# Reshaping an antibody against an Anopheles MD-2-related protein

The target is the MD-2-related lipid-recognition domain-containing protein from Anopheles: MLPNYSVSSYSAENTFNCTLRSSEEIEGPLKYTATIQRCEMDLSKCEFFNTIETDALCELFSDPTFTARFLNSVSPPLTCPTKPGDYVFLNNKWDLSAVVRLPGSAYRWNIVTTVDQIATGRTVFCSEMMARIVVLRKKSNRIKH

The starting antibody Fv, numbered sequentially along each chain, is: VH: QVQLQESGPGLVAPSQSLSITCTVSGFSLTNHLVNWVRQPPGKGLEWLGMIGLLGSTYYNSALKSRLSISKDNSKSQVFLKMNSLHTDDTARYYCARTRYQAIGYWGQGTTLTVSS VL: DIVLTQSPASLSASVGETVTITCRASGNVGKYFAWYQQKQGKSPQLLVYYASNLADGVPSRFSGSGSGTQYSLKINSLQPEDFGSYYCQHYYNNRHTFGGGTKLEIK

Every structure here is modelled, and every verdict on binding is a prediction drawn from those models rather than a measurement.

## The light-chain loops and heavy-chain serines

What happens with heavy T to L at position 30, plus light V to I at 29, Y to S at 32 and R to S at 95? This mutant is predicted to bind far worse than the starting design, our first reference. Of these residues, only light Y32 has a steady contact beforehand, a hydrogen bond to the backbone of target C80. Serine may fall short of it, but the mutant's placement is too uncertain to tell.

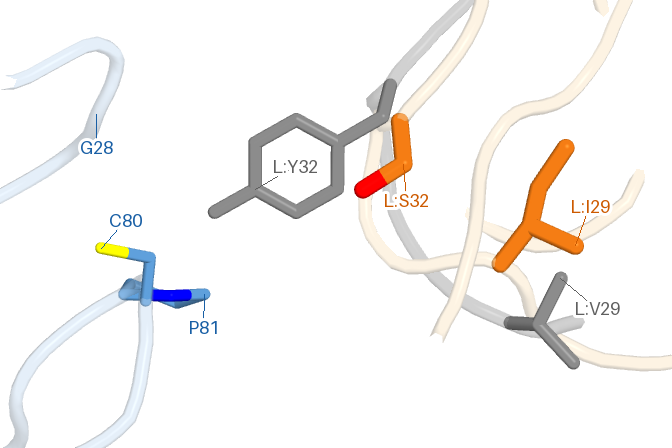
Light Y to S at 32 and V to I at 29, with target G28, C80 and P81; old side chains are gray, new ones orange and target residues blue. In every panel, a dashed line is a polar contact in that particular model; a bond that most other predictions lack is treated as absent in the text.

How about heavy G to S at position 52 and T to S at 98? Predicted binding improves, making this mutant the reference. Glycine has no steady contact, whereas the hydroxyl of heavy S52 hydrogen-bonds to target D63. Heavy 98 only grazes the target either way, so the new bond is a plausible, though unisolated, cause.

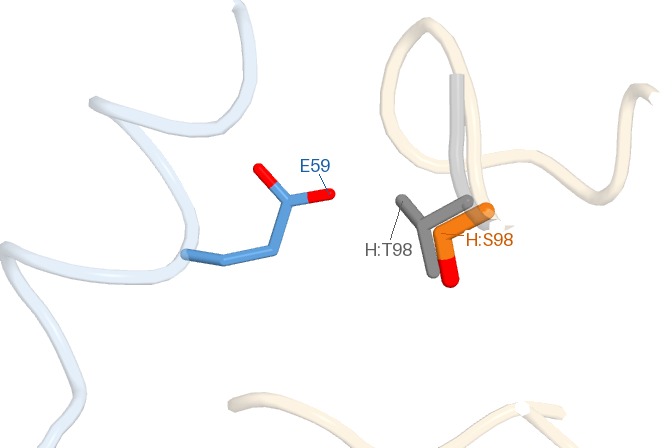
Heavy T to S at 98, with target E59.

What comes of heavy Y to F at position 58 and Y to S at 100? The pair is predicted to bind far worse. Heavy F58 settles against target P64, but heavy 100 trades ring packing on target P29 and I118 for a backbone hydrogen bond to D55. Light Y91 also leaves target E59. In this setting, the lost packing may outweigh the gains.

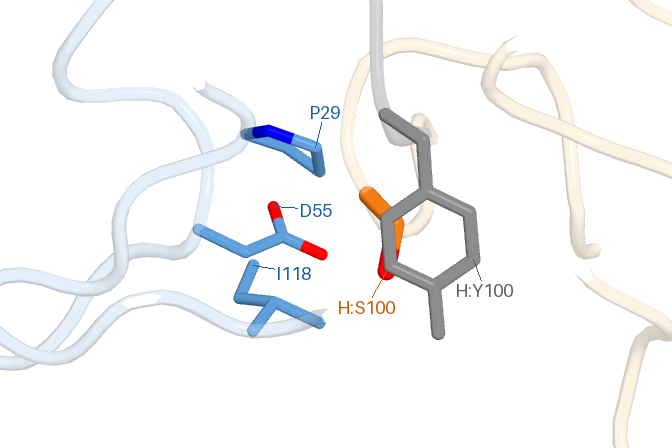
Heavy Y to S at 100, with target P29, D55 and I118.

## Around target E27 and E59

Suppose we swap heavy L to G at position 33 and R to S at 99, with light Y to L at 50 and Y to N at 91? Expected binding falls sharply, and no reliable complex emerges. In the reference, heavy L33 and light Y91 rest against target E59, while light Y50 hydrogen-bonds to target E27. Smaller side chains probably leave both glutamates less supported.

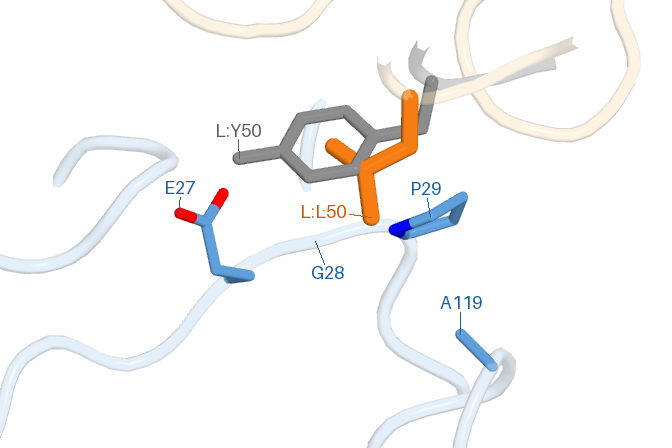
Light Y to L at 50, with target E27, G28, P29 and A119.

What about heavy H to R at position 32 and Y to R at 58, with light Y to H at 50 and N to L at 93? The prediction is again far worse, with no dependable pose. Light Y50 is the only substantial contact replaced, and the shorter histidine may miss its bond to target E27.

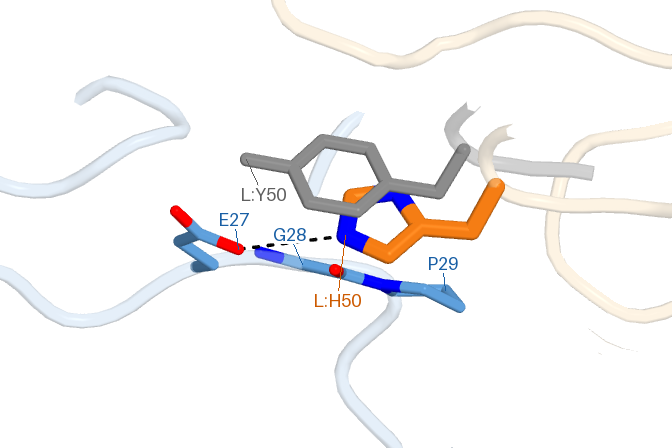
Light Y to H at 50, with target E27, G28 and P29.

Where do heavy L to T at position 33 and S to G at 52 lead, alongside light N to L at 53 and R to S at 95? Predicted binding is about unchanged, so the reference stays. Heavy T33 gains a hydrogen bond to target E59, and light L53 meets target A119. Meanwhile, heavy 52 loses its bond to target D63, and light Y50 and Y91 lose packing on target E27 and E59. Gains and losses seem to cancel.

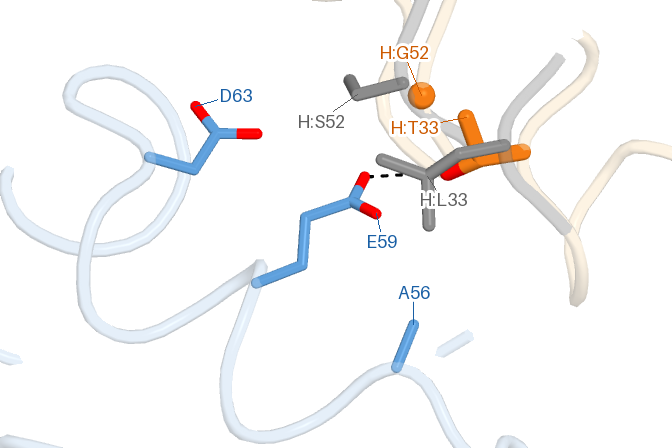
Heavy L to T at 33 and S to G at 52, with target A56, E59 and D63.

## The third heavy loop and its neighbours

What follows from heavy H to R at position 32, R to Q at 99 and Q to L at 101, plus light H to Y at 96? This mutant is predicted to bind better and becomes the reference. Where histidine only brushes target D55, positively charged heavy R32 forms salt bridges with target E53 and D55. Heavy L101 gives up a hydrogen bond to target E59 but extends its packing to G28 and P29, and light Y32 gains bonds to target E27 and G28. Both charge pairing and nonpolar contact may contribute.

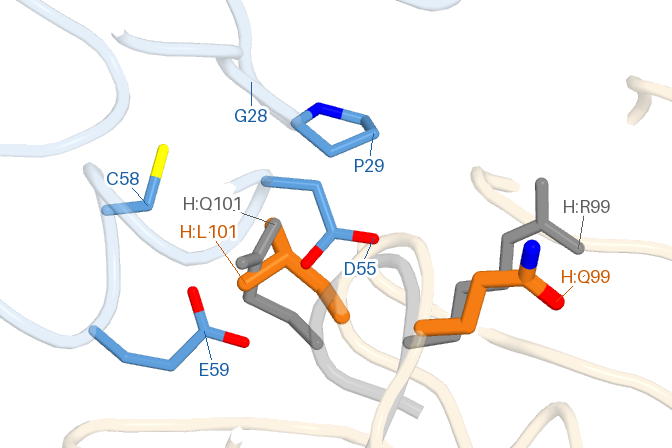
Heavy Q to L at 101 and R to Q at 99, with target G28, P29, D55, C58 and E59.

How does heavy L to V at position 101 fare with light Y to M at 50? It is predicted to bind worse. The shorter valine no longer reaches target G28, and methionine lies against target E27 without tyrosine's hydrogen bond. A new salt bridge from light K31 to target E27 apparently cannot compensate.

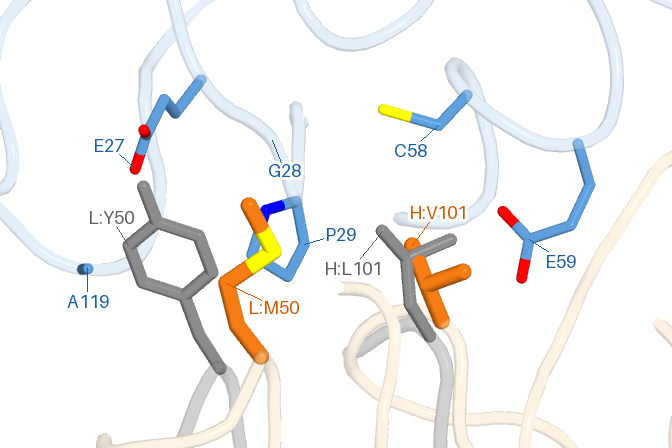
Heavy L to V at 101 and light Y to M at 50, with target E27, G28, P29, C58 and E59.

What if the heavy chain takes N to F at position 31, R to Y at 32, Q to R at 99 and L to Q at 101? Modelled binding is far worse. Heavy F31 gains packing on target I52, and heavy R99 pairs with target D55. However, heavy 32 loses its salt bridges and heavy 101 withdraws from target G28 and P29, which may cost more.

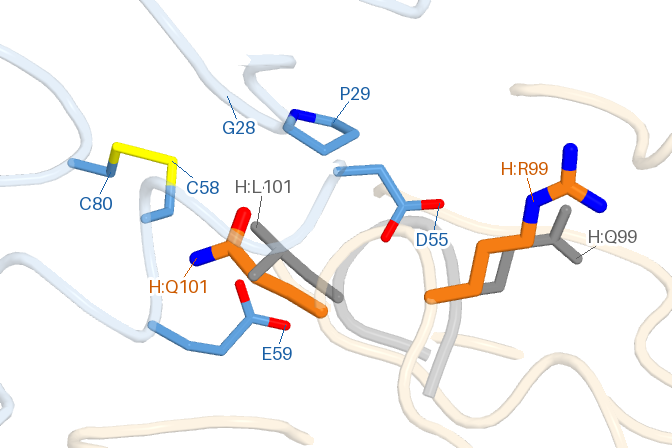
Heavy L to Q at 101 and Q to R at 99, with target G28, P29, D55, C58 and E59.

And heavy S to G at position 56 and Y to N at 100, with light Y to D at 32 and Y to M at 91? This mutant is predicted to bind far worse and cannot be placed reliably. The swaps remove the heavy S56 hydroxyl that bonds to target D63 and T65, along with rings that lie against the target. Light D32 may also repel target E27.

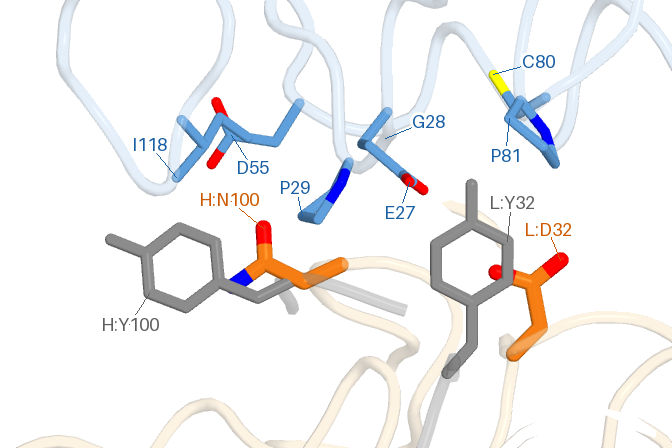
Heavy Y to N at 100 and light Y to D at 32, with target E27, P29, C80, P81 and I118.

## The target's helical stretch and nearby loops

What do heavy L to N at position 54 and L to H at 101 do, together with light Y to F at 32 and Y to K at 96? Predicted binding drops steeply, leaving the new contacts uncertain. Polar side chains replace leucines that cover target T65 and F66 and the patch around P29, plausibly weakening the packing. Light F32 also lacks the hydroxyl for bonding to target E27.

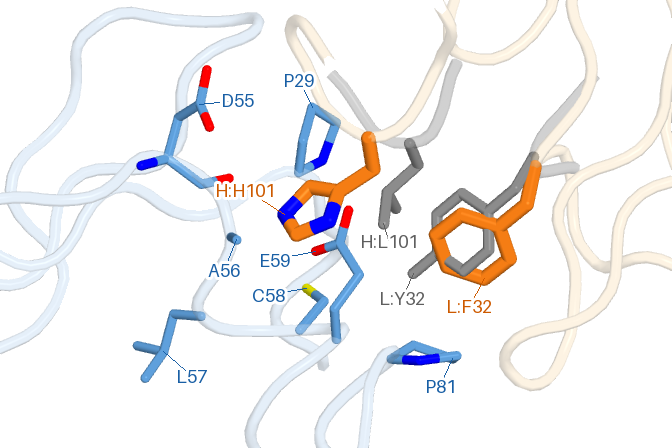
Heavy L to H at 101 and light Y to F at 32, laid onto the earlier design's pose, with target P29, D55, C58, E59 and P81.

How about heavy Q to R at position 99, Y to L at 100 and L to Q at 101, plus light Y to A at 91? The computed result is worse binding. Heavy L100 keeps target I118 but loses P29, and light A91 no longer reaches target E59. Light Y32 also trades its bonds to target E27 and G28 for one to C80. Thinner packing is a likely explanation.

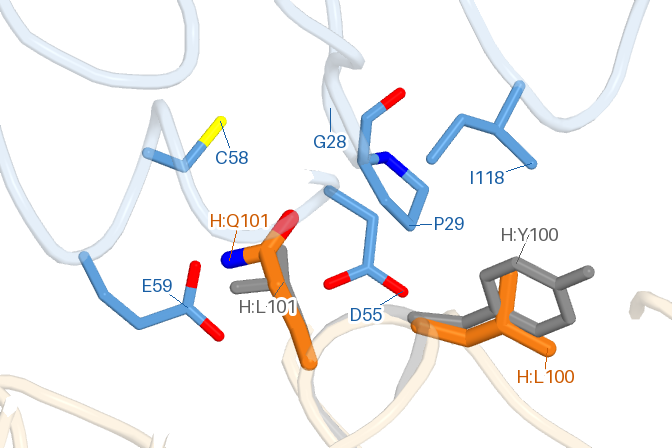
Heavy L to Q at 101 and Y to L at 100, with target G28, P29, E59 and I118.

What happens with heavy L to I at position 54 and light Y to E at 50? The mutant is expected to bind far worse, and its pose is unresolved. Glutamate puts a negative charge where light Y50 bonds to target E27, suggesting repulsion. Isoleucine's different branching may also fit target T65 and F66 less well.

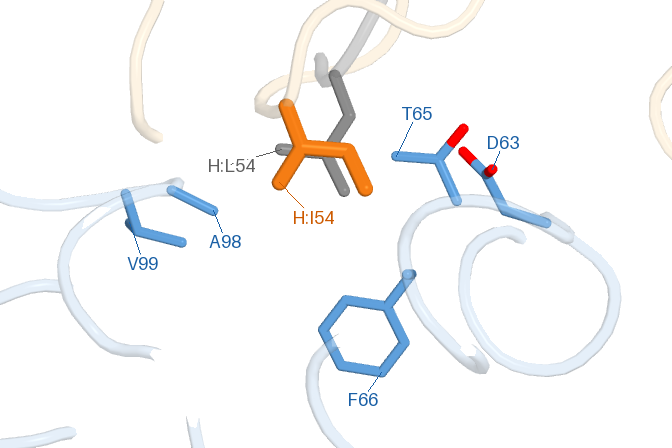
Heavy L to I at 54, with target D63, T65 and F66.

Suppose heavy R to Y at position 32 joins light Y to A at 32, Y to G at 91 and N to K at 94? Binding is predicted to be far worse. With no trustworthy complex, we can only note what is replaced: the arginine that pairs with target E53 and D55, the ring against target G28, C80 and P81, and light-chain supports for target E59.

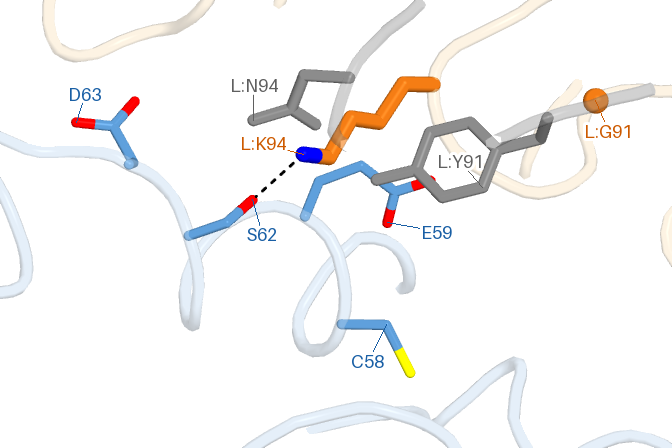
Light N to K at 94 and Y to G at 91, with target C58, E59, S62 and D63.

What of heavy S to G at position 52 and Q to R at 99, with light Y to G at 32 and N to K at 94? Here too the prediction is far worse and the placement unclear. The glycines remove side chains that bond to target D63 and E27. Lysine, despite its complementary charge, may be too long to copy light N94's bond to the backbone of target E59.

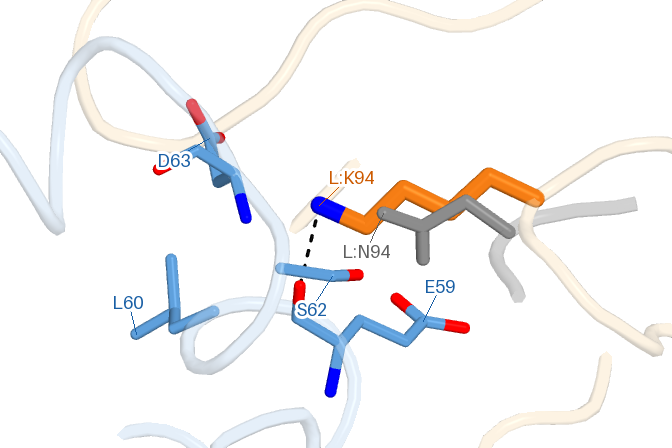
Light N to K at 94, with target E59, L60, S62 and D63.

How do heavy Y to F at position 58, Y to S at 100 and L to Q at 101 combine with light Y to S at 32? This mutant is predicted to bind better and becomes the reference. Heavy F58 rests on target P64, and heavy S100 adds a backbone bond to target D55 while retaining P29 and I118. Heavy Q101 keeps only target P29 and light S32 loses steady contact, but light K31 pairs with target E27, light Y50 reaches target G28, and light N94 bonds to target S62.

The same swaps at heavy 58 and 100 are predicted to be far worse in the earlier background. This time the packing by heavy 100 and light Y91 survives, suggesting that their effect depends on the surrounding residues.

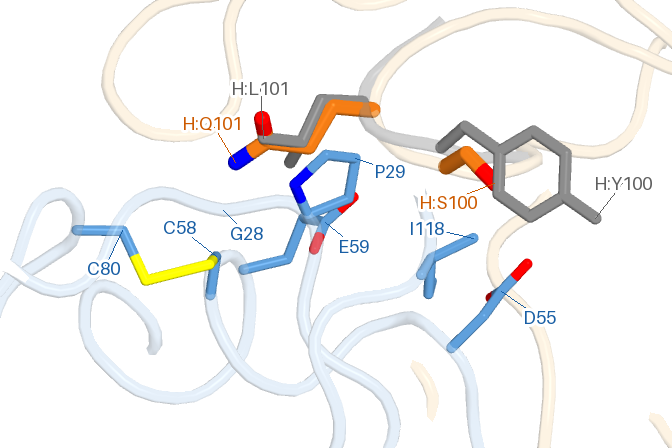
Heavy L to Q at 101 and Y to S at 100, with target G28, P29, D55, E59 and I118.

## The whole interface

That last mutant is the best overall, predicted to bind far better than the start, with a confidently modelled interface. It carries heavy R32, S52, F58, S98, Q99 and S100, plus light S32 and Y96.

Its sequence is: VH: QVQLQESGPGLVAPSQSLSITCTVSGFSLTNRLVNWVRQPPGKGLEWLGMISLLGSTFYNSALKSRLSISKDNSKSQVFLKMNSLHTDDTARYYCARSQSQAIGYWGQGTTLTVSS VL: DIVLTQSPASLSASVGETVTITCRASGNVGKSFAWYQQKQGKSPQLLVYYASNLADGVPSRFSGSGSGTQYSLKINSLQPEDFGSYYCQHYYNNRYTFGGGTKLEIK

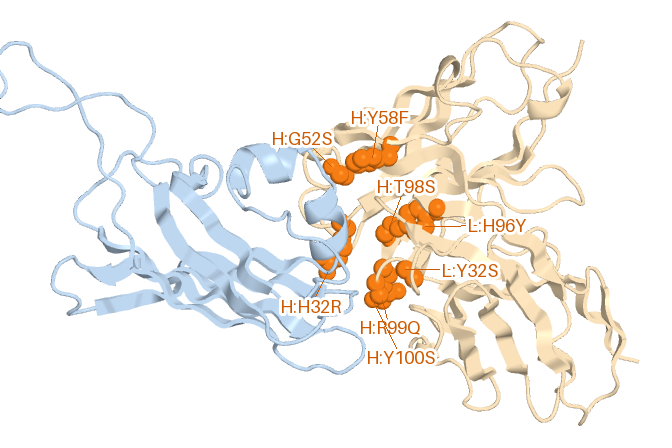
The final complex, with the target pale blue, the binder pale orange and side chains that differ from the start as orange spheres.

The predictions favor meeting this target's acidic residues with well-placed positive charges and hydroxyls: heavy R32 at target E53 and D55, heavy S52 and S56 at target D63, and light K31 and Y50 at target E27. Along the helical stretch, they favor nonpolar packing from heavy L33, L53, L54 and F58, with light Y91 and N94 holding target E59. Heavy 100 can be small, apparently provided it still meets target P29 and I118.

They disfavor replacing light Y50, light Y91 or heavy L54, putting lysine at light 94, and bringing acidic side chains near target E27. Each of these swaps comes bundled with others, so its individual cost remains an inference.